# Designing a nanobody against bleomycin resistance protein

The target is a bacterial bleomycin resistance protein: MSRLLRGCPVLASADIPAAVDWYRERLGFEVRRTGPDYGIVEKDGVELHFWPCQDRSIAENTSAYLRVDDVDRLHASFEGAREGGRISEVADRAWGMREFYVWDPDGNLLRCGAPVAGSGPV

The starting binder is a nanobody (VHH): QLQLVESGGGLVQAGGSMRLSCAASRNTINLLVGWHRQAPGKQRELVAKIDIVGTDYADSVKGRFTISRDNTKNTVYLQMNSLKVEDTAVYYCAAGRSEDRLDYWGQGTQVTVSS

Backbone model:
Amino acid sequence: MSRLLRGCPVLASADIPAAVDWYRERLGFEVRRTGPDYGIVEKDGVELHFWPCQDRSIAENTSAYLRVDDVDRLHASFEGAREGGRISEVADRAWGMREFYVWDPDGNLLRCGAPVAGSGPV
Amino acid sequence: QLQLVESGGGLVQAGGSMRLSCAASRNTINLLVGWHRQAPGKQRELVAKIDIVGTDYADSVKGRFTISRDNTKNTVYLQMNSLKVEDTAVYYCAAGRSEDRLDYWGQGTQVTVSS
């Protein structure tokens, strides 16, 4: 029996070296690959990939959902996103998740969340 | 490229209601979408905004205006109730990555509130 192991979101970028550097500097990701043709960053075993795309509308319609163990601690560690990007406040959402959002410089959206304490599995 | 087209403006009596629509040429789920207005001789001002975080309103319209979104139609609405003469303005739909980065603007729709 074969199993899926994990998903790795592939995000769009007009300048992959700059995007990869932003993730390293502002969000604490480690760089696994950088260059004009492809990029890979990793944090805590979560990989994000980047493909070259000059059409900003693609990144502005791309998102990834990241499940996290401690939403408030991760939010605090991601405050660097304000430089060159955007980060929201943390909030409990109607669908039972505690979430915050990060927009990277290309406009890709990271949705970071975990179940609200006492909620069932989502 | 993102194109925004406003509609629904016109003439209405004070106390009346009107709904504006902002049709987008593509999905705006990752963007902040806002309604701005500019009365004659005044600076353009934000009236209402919506994004994945939520909605927010200028104090002058709270309780009277409601912004909403239908992602299946790529359309954002501004429901305007209890209209006042001072709501008379050209209303613009705008979108971008944040309030400070509104890269896309519509041409505007005139709203005129008569006493």

The site spans a target helix (R56, S57, E60, N61), strands (including R93, Y101, W103, L109 and R111) and loops (including G85, R86 and P105). The binder meets it with its three loops, CDR1, CDR2 and CDR3. Numbering runs sequentially along each chain and follows no antibody scheme.

All structures and outcomes are computed rather than measured, with each effect drawn from comparing how a model scores the predicted interfaces.

## 1. L31V

What happens when L31V shortens a leucine in CDR1?

The variant ranks worse than the starting design, which remains the running best. Binder L31 rests against target E60, and with valine the model cannot place the binder reliably. The shorter side chain may fail to reach the helix.

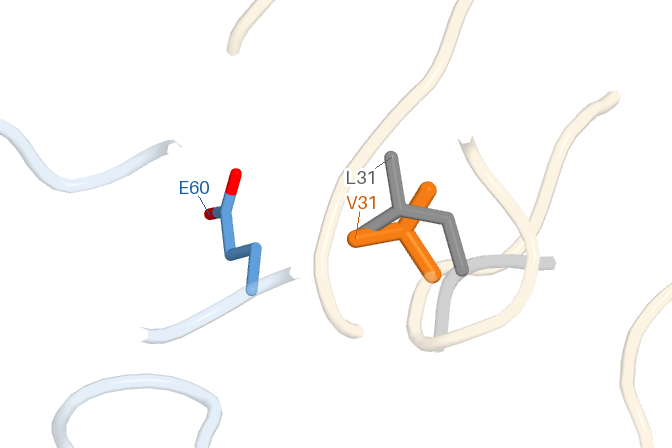
L31V beside target E60, with the old side chain in gray, the new one in orange and the target in blue. Dashes in these pictures mark polar contacts in a single prediction; the description keeps to bonds found in a majority of the models.

## 2. R26Q

How does the binder fare when R26Q removes a charge from CDR1?

It scores below the running best. Binder R26 lies against target S57 and forms a salt bridge with target E60. The variant has no dependable modelled position, but neutral glutamine cannot form that bridge, which is a plausible cause.

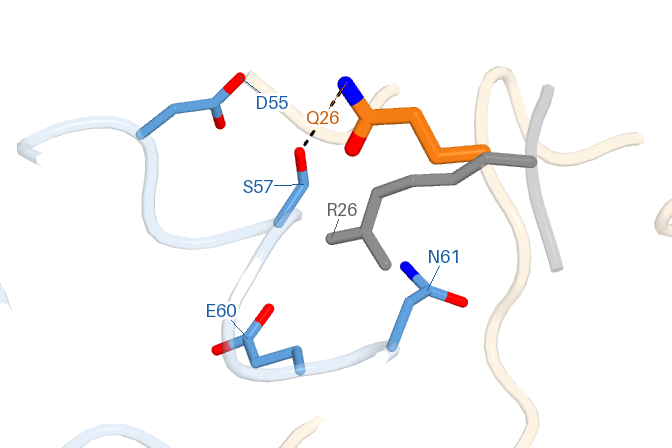
R26Q with target D55, S57, E60 and N61.

## 3. R97V

What does R97V do in CDR3?

It is predicted to be beneficial and is carried forward. Binder R97 hydrogen-bonds to the backbone of target P105, but also brings its positive charge close to target R56. Valine removes that likely repulsion and keeps the backbone hydrogen bond to target R86.

Elsewhere, binder R101 takes over the bond to target P105 and binder Y104 settles against target E60, while binder N30 loses a bond to the backbone of target A59.

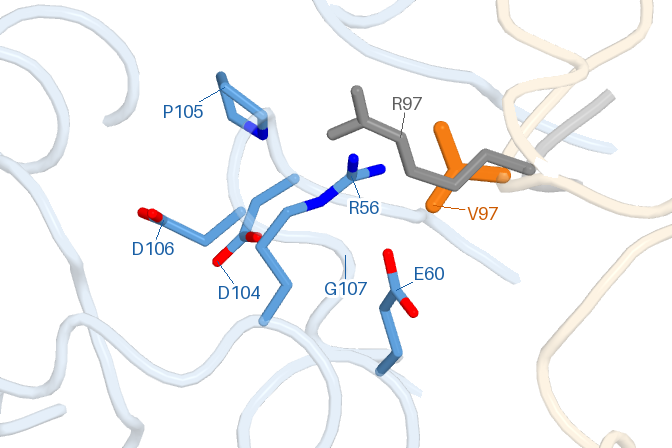
R97V with target R56, E60, P105 and G107.

## 4. S98T and Y104F

What comes of pairing S98T with Y104F in CDR3?

The variant ranks far worse, and neither mutation is kept. Binder S98 only grazes target R86, whereas binder Y104 leans on target E60 and hydrogen-bonds to it. Losing the tyrosine hydroxyl is a reasonable suspect, but the new complex is too uncertain to read, and this variant cannot separate the two mutations.

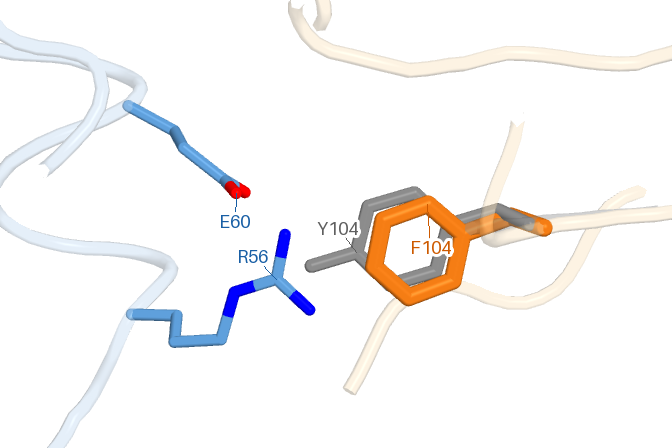
Y104F with target R56 and E60.

## 5. S98F

What if S98F puts an aromatic ring in CDR3?

The variant is expected to be a stronger binder and becomes the running best. Where serine hardly reaches target R86, phenylalanine lies across target G85, R86 and P105. Glycine, proline and the hydrocarbon stem of arginine offer surfaces that a ring can cover, which probably explains the gain.

Binder V97 also gains contact with target E60 and G107, and binder E99 forms a salt bridge with target R86. Binder R101 gives up its bond to target P105.

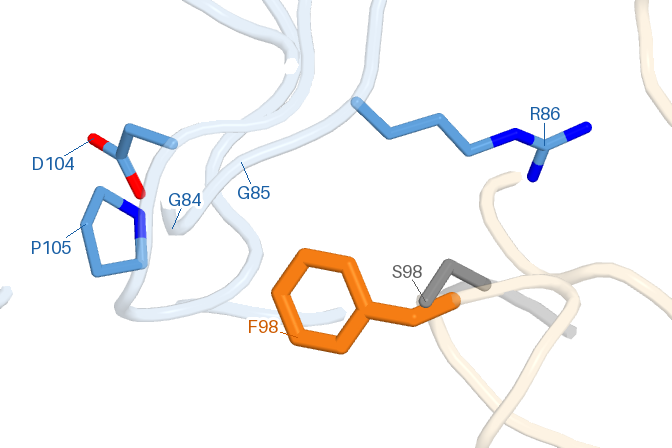
S98F with target G84, G85, R86, D104 and P105.

## 6. N30K

How does the model respond to N30K in CDR1?

It scores the variant far below the running best. Binder N30 hydrogen-bonds to target R111 and the backbone of target E60, and touches target L109. Lysine keeps only the backbone bond to target W103 and shifts against target N61 and S63, with its charge near target R111.

Binder Y104 also loses a bond to target R56, and binder D103 ends up near the like-charged target E60. Trading hydrogen bonds for repulsion is the likely cost.

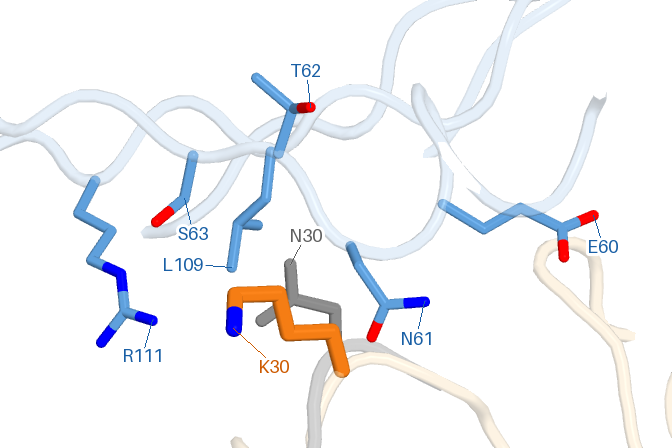
N30K with target E60, N61, S63, L109 and R111.

## 7. N30Y and V53T

What is the effect of N30Y in CDR1 together with V53T in CDR2?

The pair is predicted to be neutral and is not kept. Tyrosine gives up the asparagine's bonds to target E60 and R111, but spreads over target N61, T62, S63 and L109, hydrogen-bonds to S63 and retains the backbone bond to target W103. Binder T53 still touches target Y101 but lacks valine's backbone bond to target R93. Gains and losses may cancel, though neither mutation's share is known.

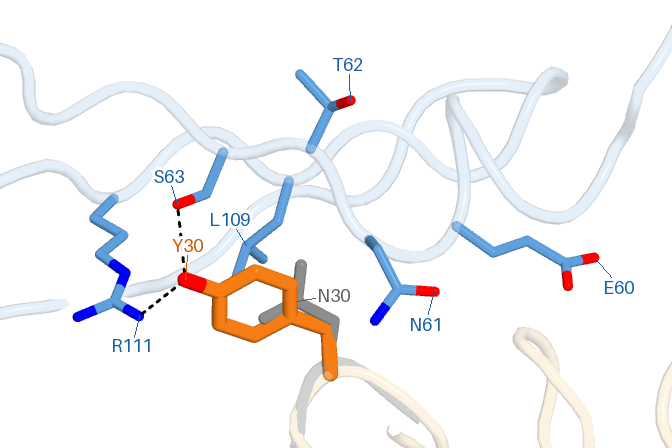
N30Y with target N61, T62, S63, L109 and R111.

## 8. Y104F

What does Y104F in CDR3 do by itself?

By the model, it makes the nanobody far less likely to bind. Binder Y104 hydrogen-bonds to target R56 and E60 and presses against the latter. Phenylalanine makes neither bond and only brushes E60.

New contacts from binder N30 to target E60 and N61 do not compensate. Since the two side chains differ by just a hydroxyl, that group appears central to holding this charged helix.

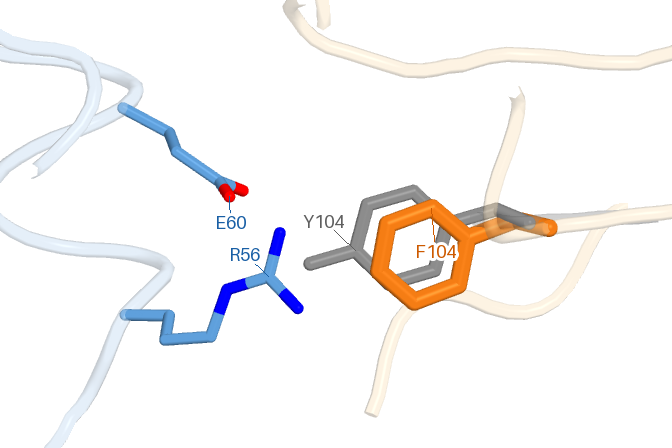
Y104F beside target R56 and E60.

## 9. N27D

What follows when N27D adds a negative charge to CDR1?

The variant ranks about level with the running best, which stays in place. Asparagine and aspartate both make only glancing contact with target N61, so this position seems to have little at stake in the interface.

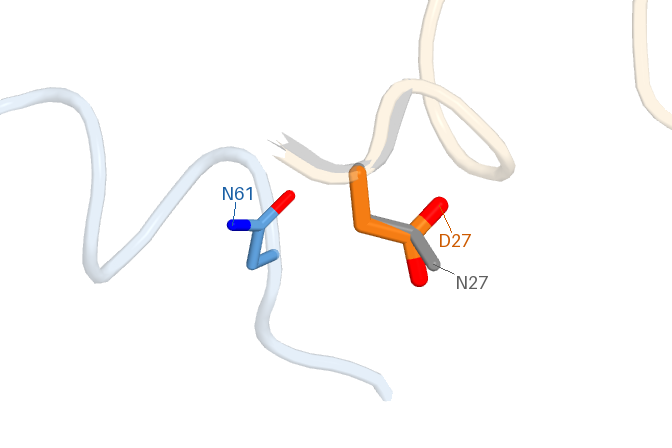
N27D with target N61.

## 10. L31K

How does L31K in CDR1 compare with the running best?

It is predicted to be deleterious. Lysine keeps leucine's contact with target E60 and adds a salt bridge to it. However, binder R26 loses its own bridge to that glutamate, along with its contact with target S57. Binder Y104 no longer rests on target E60, and binder D103 comes close to its negative charge.

The new bridge seems to displace a better arrangement, so it pays to check whether a target charge already has partners.

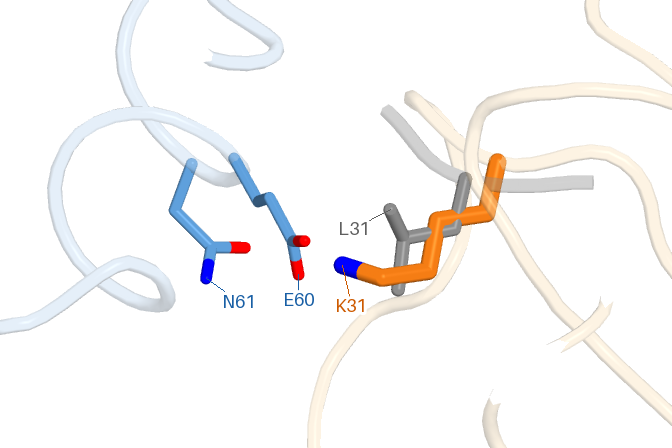
L31K with target E60 and N61.

## 11. N27D and I29R

What happens when N27D is combined with I29R in CDR1?

The variant scores above the running best, and both mutations are carried forward. Binder D27 still only skims target N61, and neither isoleucine nor arginine at binder position 29 touches the target consistently. Because N27D alone is neutral, the gain probably comes from I29R or from the pairing. The contacts do not explain it.

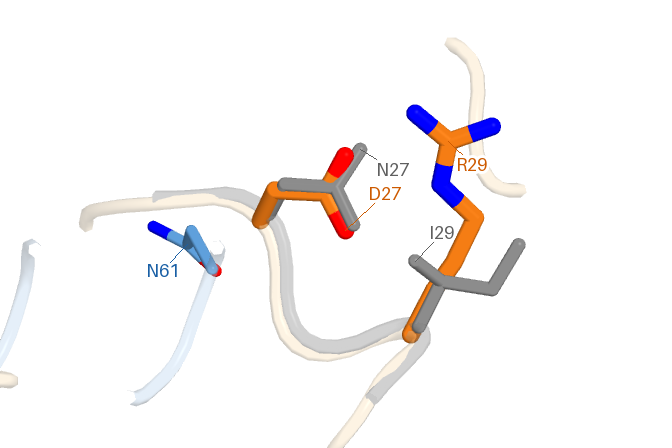
N27D and I29R with target N61.

## 12. N30I

What does N30I, a hydrophobic replacement in CDR1, bring?

The variant is expected to be a much weaker binder. Binder N30 sits against target L109 and bonds through its backbone to target W103, and with isoleucine the model finds no convincing arrangement. Size alone is an unlikely cause, since tyrosine is tolerated alongside V53T. Branching next to the backbone or the lack of a polar group may matter more.

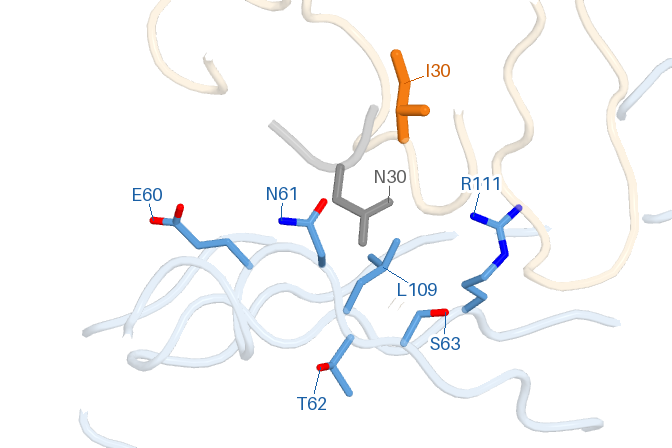
N30I with target E60, N61, L109 and R111.

## 13. L31N and Y104Q

How do L31N in CDR1 and Y104Q in CDR3 perform together?

They rank far worse than the running best. Binder N31 scarcely meets target E60, where leucine sits snugly. Binder Q104 makes only faint contact with target R56, losing tyrosine's hydrogen bonds to target R56 and E60. Both new residues are polar, but that seems insufficient without the right reach and shape. The loss cannot be assigned to either alone.

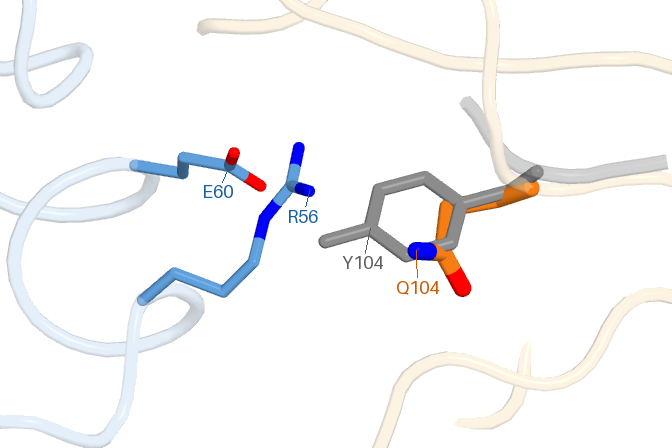
Y104Q with target R56 and E60.

## 14. L32V and V97F

What results from L32V in CDR1 with V97F in CDR3?

The pair is predicted to be strongly deleterious. Binder L32 has only marginal contact with target R86, while binder V97 nestles among target E60, W103 and G107. A phenyl ring may be too bulky there, but the model yields no trustworthy complex, and L32V could also contribute.

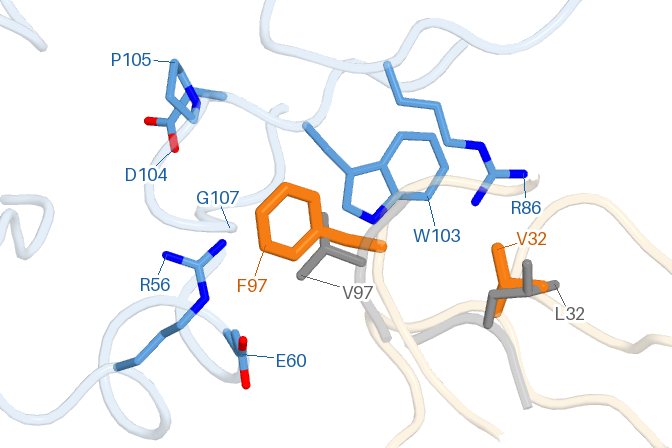
V97F and L32V with target E60, R86, W103 and G107.

## 15. V97H

Where does V97H in CDR3 leave the binder?

It is less likely to bind, by the model. Histidine touches target W103, D106 and G107 and hydrogen-bonds to the backbones of target P105 and G107, while binder F98 gains contact with target G84. Yet valine's contact with target E60 and its backbone bond to target R86 are gone. A compact fit may be worth more here than extra polar bonds.

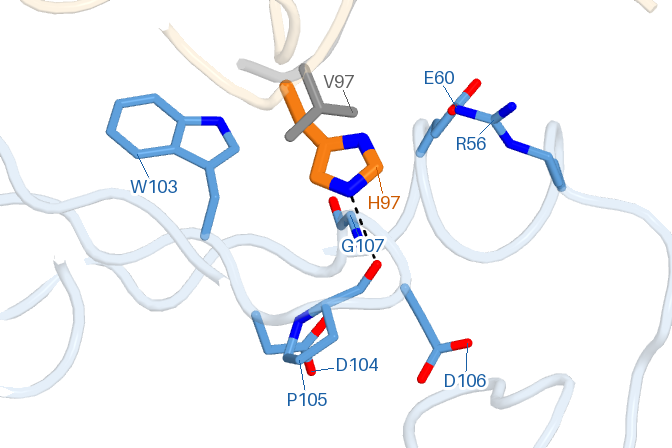
V97H with target E60, W103, P105, D106 and G107.

## 16. F98L

What changes when F98L swaps a CDR3 ring for an aliphatic side chain?

The variant scores below the running best. Phenylalanine covers target G85, R86 and P105, whereas leucine reaches only G85. Binder Q1, in the framework, gains contact with target D55 and a bond to the backbone of target R56, without offsetting the loss. The ring's broad face probably matters beyond its hydrophobicity.

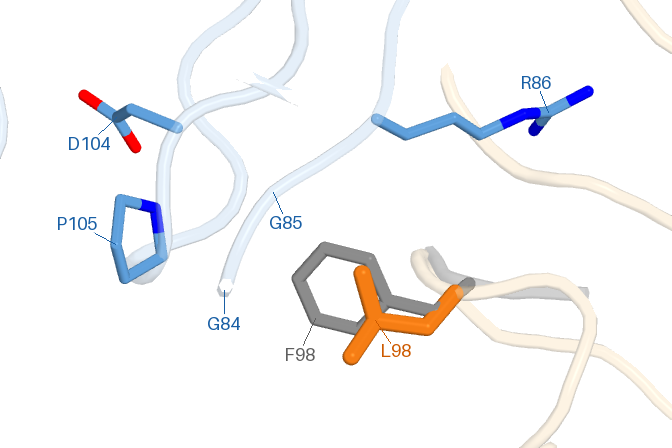
F98L with target G85, R86 and P105.

## What does this target want from a binder?

The best design carries N27D, I29R, R97V and S98F: QLQLVESGGGLVQAGGSMRLSCAASRDTRNLLVGWHRQAPGKQRELVAKIDIVGTDYADSVKGRFTISRDNTKNTVYLQMNSLKVEDTAVYYCAAGVFEDRLDYWGQGTQVTVSS

It ranks far better than the starting design, and its predicted interface is moderately confident.

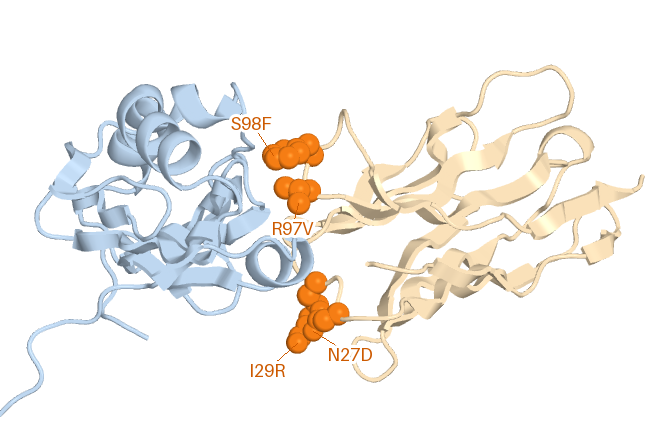
The final complex, with the target in pale blue, the binder in pale orange and the side chains that differ from the start as orange spheres.

At the target's helix, the predictions favor a network around R56 and E60. On the binder, R26 and D103 supply salt bridges, L31 supplies close contact, and Y104 bonds to both charges, apparently through its hydroxyl.

In CDR3 they favor a compact valine at 97 and an aromatic ring at 98 to cover the target's loops. Binder position 30 suits asparagine, with tyrosine tolerated alongside V53T. Binder D27 and R29 are favored together for no visible reason. In CDR2, D51 pairs with target R86 and I52 lies on target Y101 and W103, though neither is tested by mutation.

The predictions argue against placing positive charge near target R56 or R111, removing the binder's R26 charge or Y104 hydroxyl, putting isoleucine at binder position 30, enlarging binder V97, or adding a salt bridge that displaces the existing partners of target E60.